Target, a tetratricopeptide repeat protein from a Planctomycetales bacterium: MNIFNWLKSRFSRRGNLLSLYRRGLARAKKHDHQGAIDDYSVAIDVPDAPVDVKAMALFNRALVHLASGDFTRGVDDLHTVLAMNEAPATVKKMARQKLAKRESRLRKANV

Starting binder, a 94-residue minibinder: SDDEELEGKVQIFKSGNRVYVVKDYDEFTYIEPLEAEEDNPSIEEIIELVKDLIEELEEEAEEEGDEFLKIIVELLKEKLEKIENGKEVVFDLN

In silico complex, binder last:
Amino acid sequence: MNIFNWLKSRFSRRGNLLSLYRRGLARAKKHDHQGAIDDYSVAIDVPDAPVDVKAMALFNRALVHLASGDFTRGVDDLHTVLAMNEAPATVKKMARQKLAKRESRLRKANV
Amino acid sequence: SDDEELEGKVQIFKSGNRVYVVKDYDEFTYIEPLEAEEDNPSIEEIIELVKDLIEELEEEAEEEGDEFLKIIVELLKEKLEKIENGKEVVFDLN
């Protein structure tokens, strides 16, 4: 990557939203759930946010909600990812896996 | 699933003109998108994209003091070595 492309990437809207998303990941790793949710939510709510950034942020916001015990918001975010026609197939696959794991846990709890 | 052998490792997926670097953790999943020049990038282009990512992450990790990014860098270097030696593959979702 030449210096001009690097500078463009660093100052682009997509690059700025990716940086915010990465901070959300770092906060989630430190168990700062609300800080992570705040960062992901900004990336999600930006008008015309790149679809892949929005999908990744929604997916990871879902994981923080699930870890915090907010299963309703977590499941809603995963379904939002699956409803996004242009979301990356990788993110949709992971969303389906997390939903399936959640459904399995609910069935076991009915014992 | 058949993917249980992937636990604890970074994985690389390609889909269209994007390459995704993924590492699953308990409370989040590291997902980094890389943009290729062509749809269905060759293994050589994927290796170049990942090497560029490693350089970017090393600089960011030093500037921010981010130990998490240092771990990702080490996992990526290990993954690249295995790919270059023909011991692992890049997954394709197309």

The site is a mostly helical face of the target, where nonpolar Leu18, Leu25, Met56 and Met94 lie among polar and charged residues. Binder strand 3 runs across it, making backbone hydrogen bonds to target Tyr21 and Asn60, while binder Arg18 pairs with target Asp52, and binder Glu32 and Glu60 with target Arg22. All structures and binding effects here are computed estimates, with no experimental test. Each design is built on and compared with the reference, the best so far, initially the starting binder. Mutations always refer to the binder.

The first design carries p.Leu93Glu, in a loop where leucine rests against target Ala89 and Thr90. Predicted affinity is essentially unchanged, and the reference stays. Glutamate only grazes target Thr90 and Lys93, suggesting that the leucine's packing contributes little.

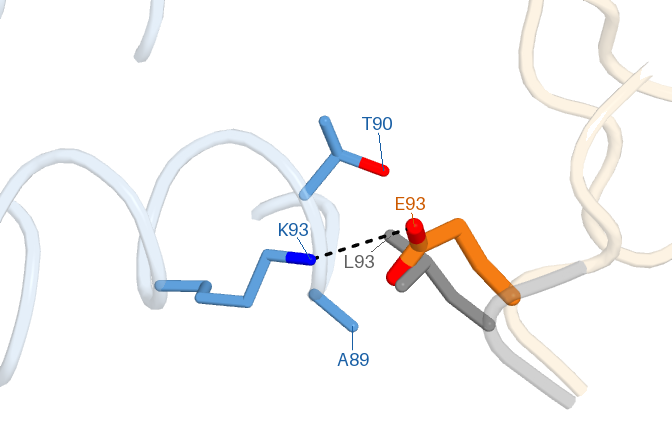
Close-up of p.Leu93Glu, old side chain gray and new orange, with target Ala89, Thr90 and Lys93 in blue. Here and below, any dashes link polar atoms that lie close in one sampled model; the description keeps to bonds found in a majority of the models.

Next come p.Glu27Gly, p.Tyr30Ile and p.Asp52Glu together. Loop residue Glu27 hydrogen-bonds to target His31 and His33 and touches Ala67, Tyr30 on strand 3 meets target Leu25, and binder Asp52 in helix 2 has no lasting contact. Predicted affinity decreases sharply, and no reliable binding mode emerges. Glycine cannot reach the histidines, but the three effects are inseparable.

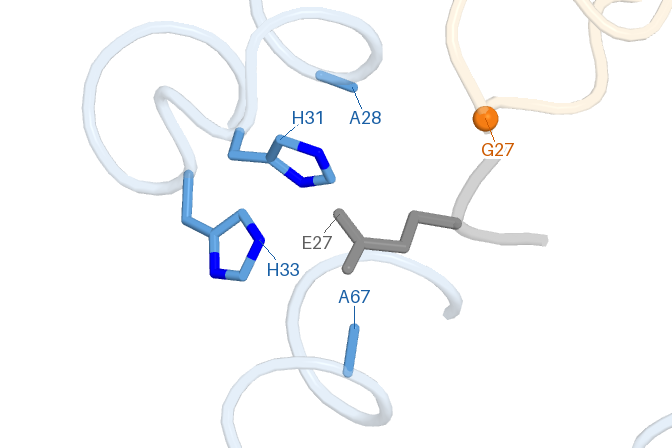
The p.Glu27Gly variant overlaid on the reference pose, with target His31, His33 and Ala67.

With p.Ile31Gln, the change falls on a strand 3 residue that nestles against target Met56 and Met94 and bonds to Tyr21 through its backbone. This is expected to hurt greatly, and the binder's placement becomes uncertain. A polar amide probably makes a poor substitute for a closely fitting hydrocarbon between methionines.

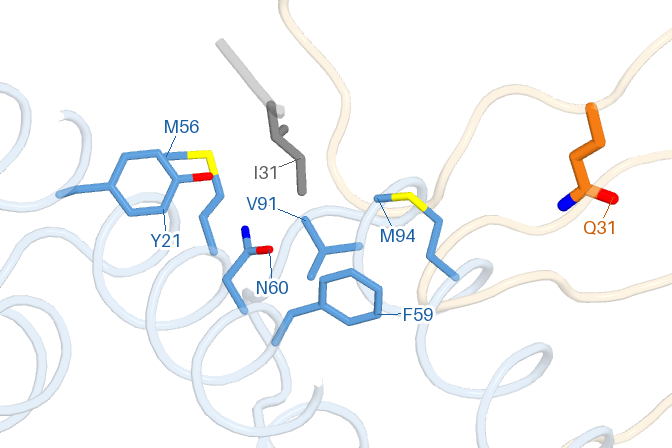
The p.Ile31Gln variant overlaid on the reference pose, with target Tyr21, Met56 and Met94.

Another design combines p.Glu27Pro, p.Thr29Leu and p.Phe68Thr. Glu27 engages the target histidines, the backbone of Thr29 on strand 3 bonds to target Asn60, and Phe68 in helix 3 leans on target Lys29. The modelled interface deteriorates severely, leaving no dependable pose. Proline removes the carboxylate and constrains the loop, though either companion could also be responsible.

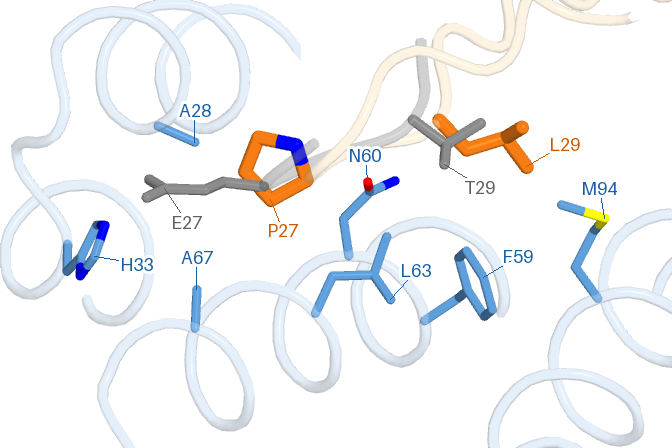
Mutations p.Thr29Leu and p.Glu27Pro near target His33, Phe59, Asn60 and Ala67.

On strand 2, p.Tyr20Lys replaces a ring that lies against target Pro88. The design is expected to be a much weaker binder, with no well-defined placement. Aromatic rings stack well on proline, and flexible lysine may miss both tyrosine's shape and its hydroxyl.

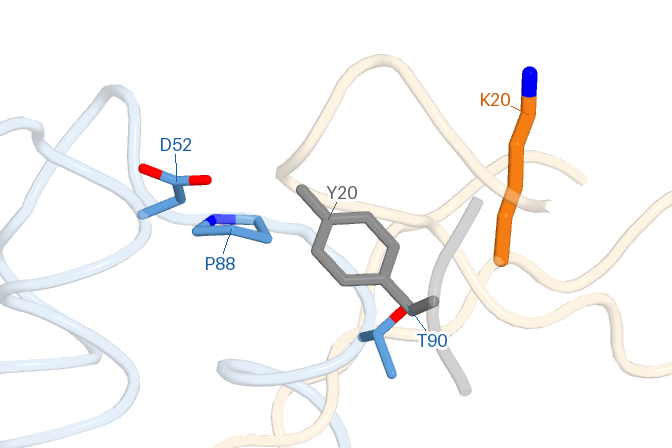
The p.Tyr20Lys variant overlaid on the reference pose, with target Asp52, Pro88 and Thr90.

The mutations p.Glu27Asn, p.Phe28Asn and p.Glu60Asp alter the histidine partner, its loop neighbour that covers target Leu25, Ala28 and Lys29, and a helix 2 salt bridge to target Arg22. Predicted affinity decreases. Asn27 keeps only target Ala67, Asn28 hydrogen-bonds to target Tyr40 and the Leu25 backbone, and Asp60 preserves the bridge. Elsewhere, binder Tyr25 and Thr29 gain target Lys29 and Phe59 respectively, while binder Phe13 leaves target Thr90. The new contacts apparently cannot repay the lost histidine bonds and aromatic packing.

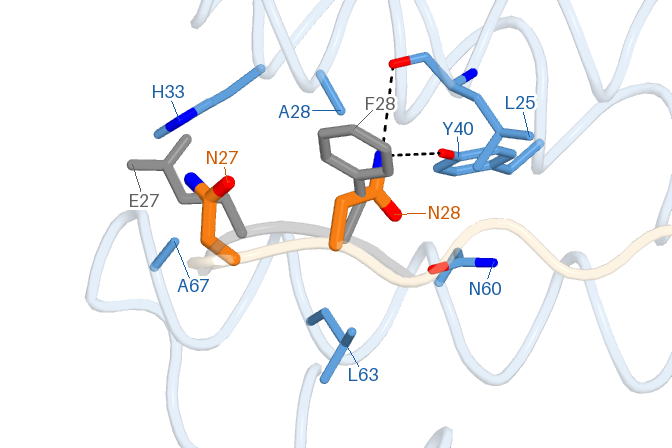
Mutations p.Phe28Asn and p.Glu27Asn near target Leu25, His33, Tyr40 and Ala67.

On strand 1, p.Phe13Thr shrinks a side chain that sits against target Thr90. The modelled interface deteriorates drastically and the pose is unresolved. One small contact hardly explains this, so the ring may also support the binder's fold.

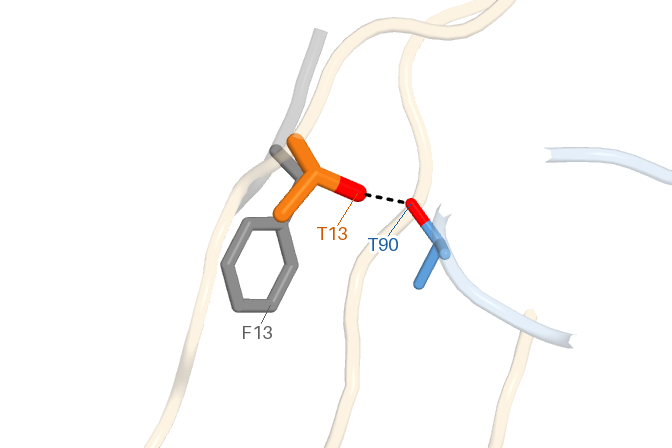
Mutation p.Phe13Thr beside target Thr90.

The mutation p.Pro33Asp affects strand 3 where proline fits against target Leu18 and Met56. It is expected to hurt badly, and no convincing complex forms. A carboxylate is probably costly on this nonpolar patch, especially near target Asp52.

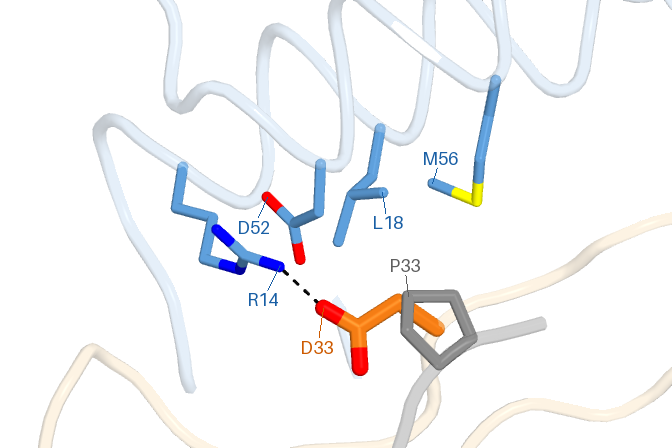
Mutation p.Pro33Asp among target Arg14, Leu18, Asp52 and Met56.

A single mutation, p.Glu27Leu, replaces the glutamate bonded to target His31 and His33. The design is expected to be a weaker binder. Leucine touches target His31 but cannot hydrogen-bond through its side chain, and a new contact between binder Thr29 and target Phe59 seemingly fails to compensate.

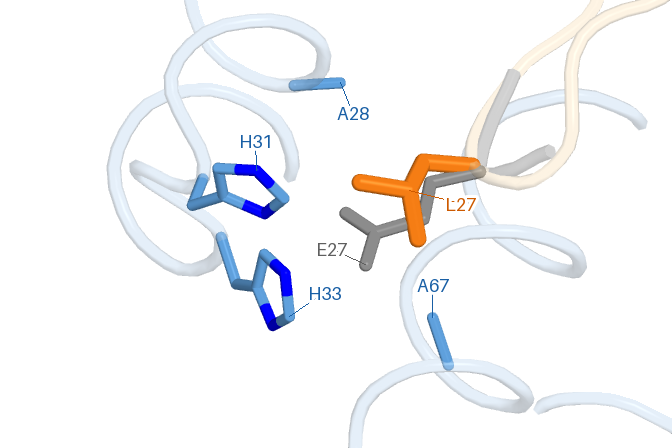
Mutation p.Glu27Leu near target His31, His33 and Ala67.

With p.Glu27Ile, the same histidine partner becomes a beta-branched residue. Predicted affinity decreases steeply, without a trustworthy pose. Isoleucine also forfeits the hydrogen bonds, and branching near the backbone may suit this loop less than leucine does.

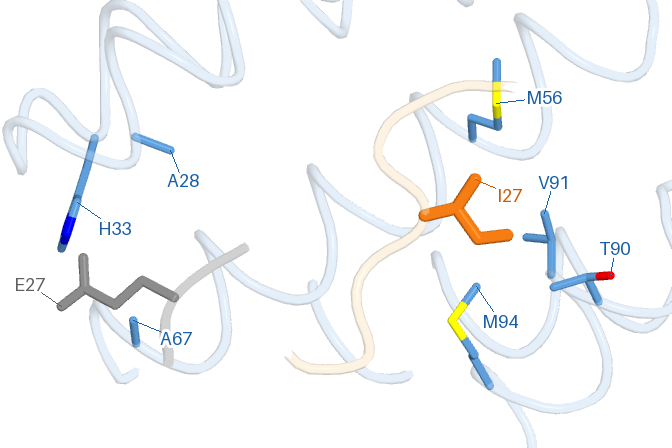
The p.Glu27Ile variant overlaid on the reference pose, with target Ala28, His33 and Ala67.

Then p.Glu27Lys reverses the charge facing those histidines. The modelled interface deteriorates, and its geometry is uncertain. Lysine donates hydrogen bonds but cannot accept them, which fits a site that prefers a long side chain ending in acceptors.

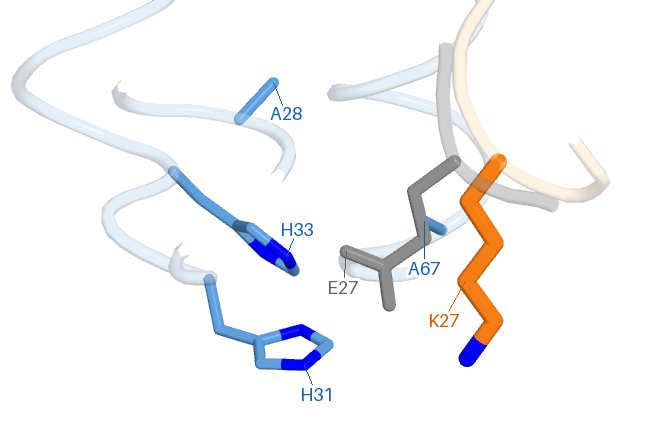
Mutation p.Glu27Lys near target His31, His33 and Ala67.

The mutation p.Thr29Trp enlarges the residue whose backbone bonds to target Asn60. It is expected to hurt substantially, and the binder finds no clear position. Tryptophan has the same backbone groups, so its bulk may keep the strand from settling close enough.

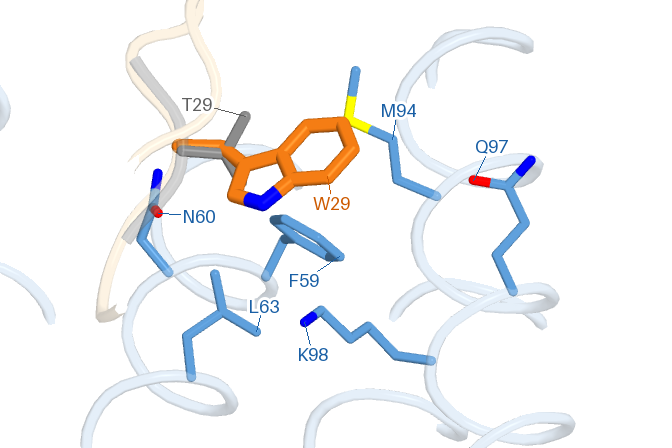
Mutation p.Thr29Trp among target Phe59, Asn60, Leu63 and Met94.

The following design joins p.Tyr20Phe, p.Lys23Gln and p.Phe68Asp. Tyr20 contacts target Pro88, Phe68 contacts target Lys29, and Lys23 on strand 2 has no regular partner. Predicted affinity decreases greatly, with no credible pose. Phenylalanine keeps the ring at position 20, so the missing hydroxyl may matter, but it is not tested alone.

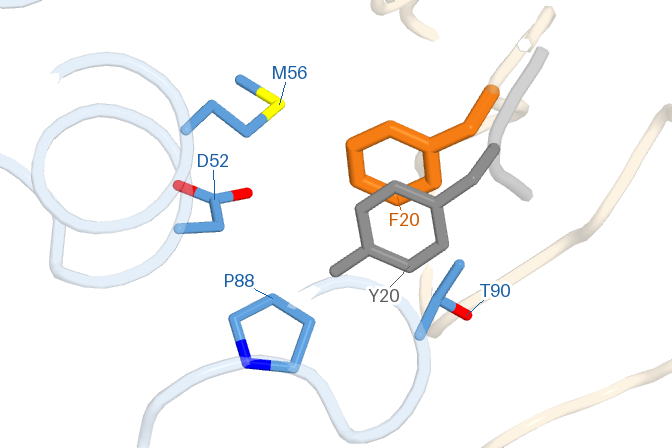
Mutation p.Tyr20Phe near target Asp52, Met56, Pro88 and Thr90.

On strand 1, p.Ser15Val replaces a serine that just brushes target Ala89. The modelled interface improves, and this design becomes the reference. Valine only skims target Thr90, and binder Thr29 gains target Phe59, as it does in some designs predicted to be weaker. Contacts therefore explain little, and valine's preference for strands may instead steady the sheet.

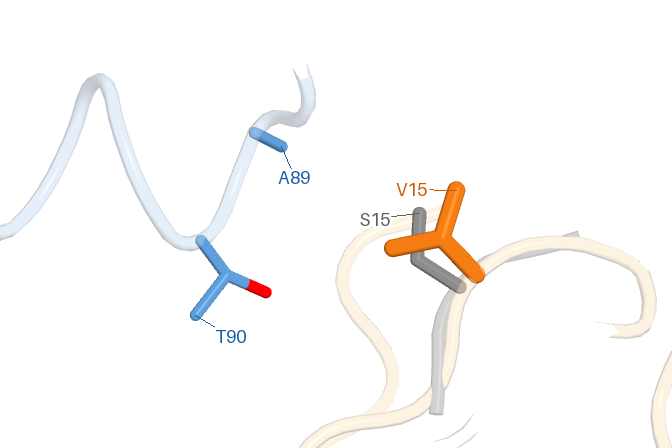
Mutation p.Ser15Val beside target Ala89 and Thr90.

On this background come p.Tyr20Met, p.Ile31Leu and p.Leu93His. The original residues meet, respectively, target Pro88; Met56, Phe59 and Met94; and Ala89 and Thr90. The design is expected to be a far weaker binder and has no settled pose. Losing tyrosine or reshaping the side chain at position 31 could each contribute, but neither is isolated.

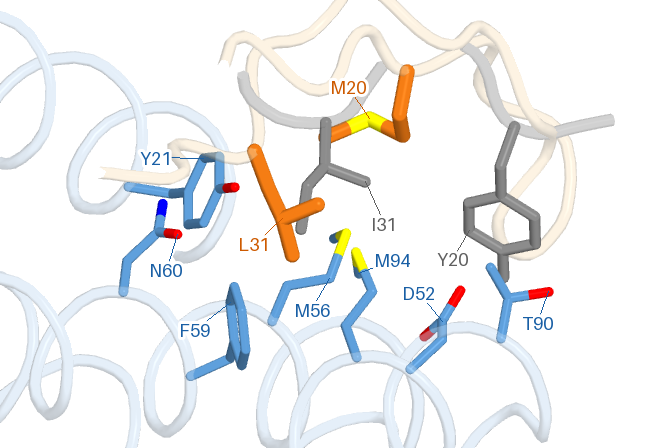
Mutations p.Ile31Leu and p.Tyr20Met near target Asp52, Met56, Phe59 and Met94.

In helix 3, p.Phe68Glu replaces the ring lying on target Lys29. This is expected to help, and the mutation joins Val15 in the reference. Glutamate still rests on that lysine. No salt bridge appears for it, but an acid plausibly suits a target helix rich in arginine and lysine.

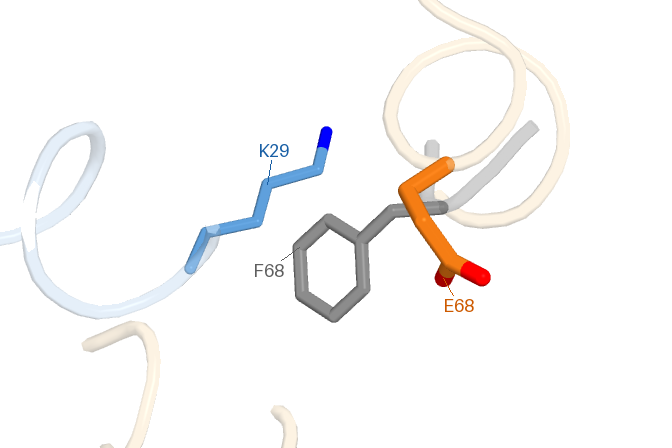
Mutation p.Phe68Glu beside target Lys29.

Next, p.Tyr20Phe accompanies p.Leu34Phe and p.Leu93Glu. Tyr20 lies on target Pro88, Leu34 on strand 3 lacks a consistent contact, and Leu93 touches target Ala89, Thr90 and Lys93. The modelled interface deteriorates heavily, and placement is unreliable. Since Glu93 was neutral earlier, suspicion falls on the lost hydroxyl or the added bulk at position 34.

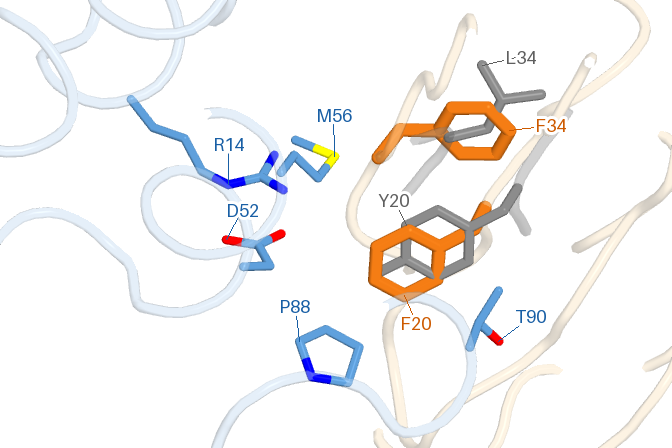
Mutations p.Tyr20Phe and p.Leu34Phe near target Arg14, Asp52, Met56 and Pro88.

Another design brings together p.Glu68Asp, p.Lys79Met and p.Leu93Glu. Glu68 sits on target Lys29, Lys79 in helix 3 makes no sustained contact, and Leu93 meets target Ala89, Thr90 and Lys93. Predicted affinity increases greatly, and all three enter the reference.

Asp68 forms a salt bridge with target Lys30 and lies against Arg23 and Ala26. Met79 has no steady partner, and Glu93 grazes target Ala89 and Thr90. Binder Leu57 reaches target Arg22, Tyr30 regains target Leu25, and Ile31 recovers its bond to target Tyr21, while binder Asp66 loses a bridge to target Lys29. A reseating of the helices is a plausible cause, but no single mutation can take the credit, and Asp68 also occurred in a poorly faring design alongside Phe20 and Gln23.

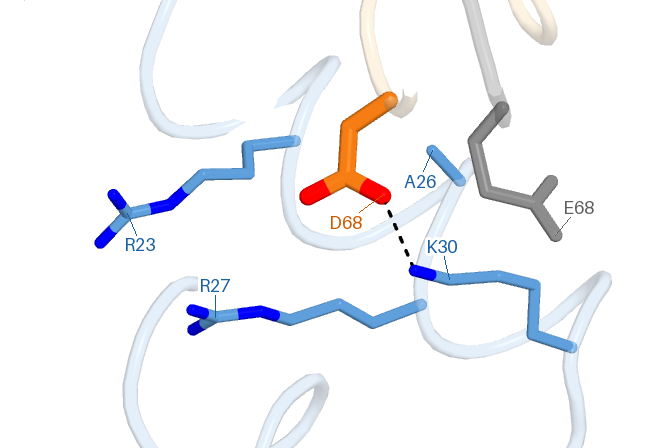
Mutation p.Glu68Asp with the previous binder overlaid on the new pose, near target Arg23, Ala26, Arg27 and Lys30.

The mutations p.Glu27Asp, p.Phe28Ile and p.Glu93Tyr change the partner of target His31 and His33, the ring over target Leu25, Ala28 and Lys29, and a light contact with target Ala89 and Thr90. Together they are expected to hurt severely, leaving the binding mode undetermined. Aspartate may fall short of the histidines and isoleucine may cover less surface, though the causes remain entangled.

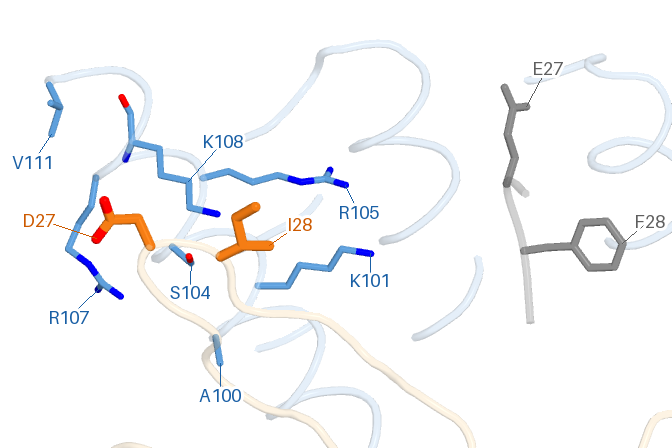
The variant with p.Phe28Ile and p.Glu27Asp overlaid on the reference pose, with target Lys101, Ser104, Arg105 and Lys108.

The best design overall carries p.Ser15Val, p.Phe68Asp, p.Lys79Met and p.Leu93Glu. It has a confidently modelled interface and is expected to be a much stronger binder than the start.

Final binder: SDDEELEGKVQIFKVGNRVYVVKDYDEFTYIEPLEAEEDNPSIEEIIELVKDLIEELEEEAEEEGDEDLKIIVELLKEMLEKIENGKEVVFDEN

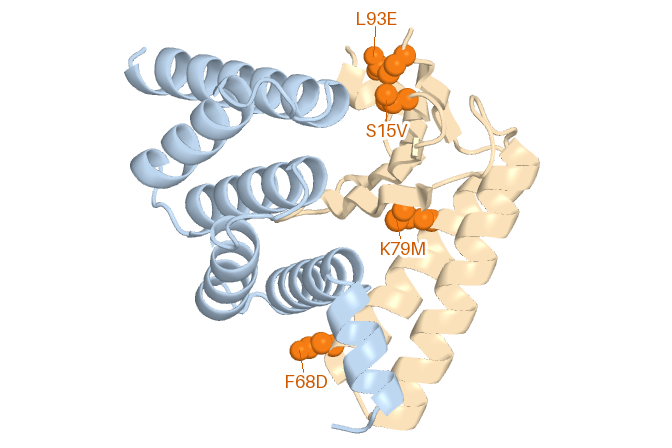
The final complex, target pale blue and binder pale orange, with side chains that differ from the start as orange spheres.

Against this target, the predictions favor a closely fitted strand 3, with compact Thr29 by target Phe59 and Asn60, and nonpolar Ile31 and Pro33 over target Leu18, Met56 and Met94. They favor glutamate at binder position 27 for the target histidines, Phe13 against target Thr90, and Tyr20, which in the final model rests on target Pro88 and hydrogen-bonds to target Asp52. Phe28 over target Leu25 also looks worth keeping, though it is never changed alone.

Around this core, the models prefer valine at binder position 15 and an acid at 68 facing target Lys29 and Lys30, while 93 accepts leucine or glutamate. They disfavor polar or charged replacements at 31 and 33, great bulk at 29, a small residue at 13, and every substitution tried at 20 and 27.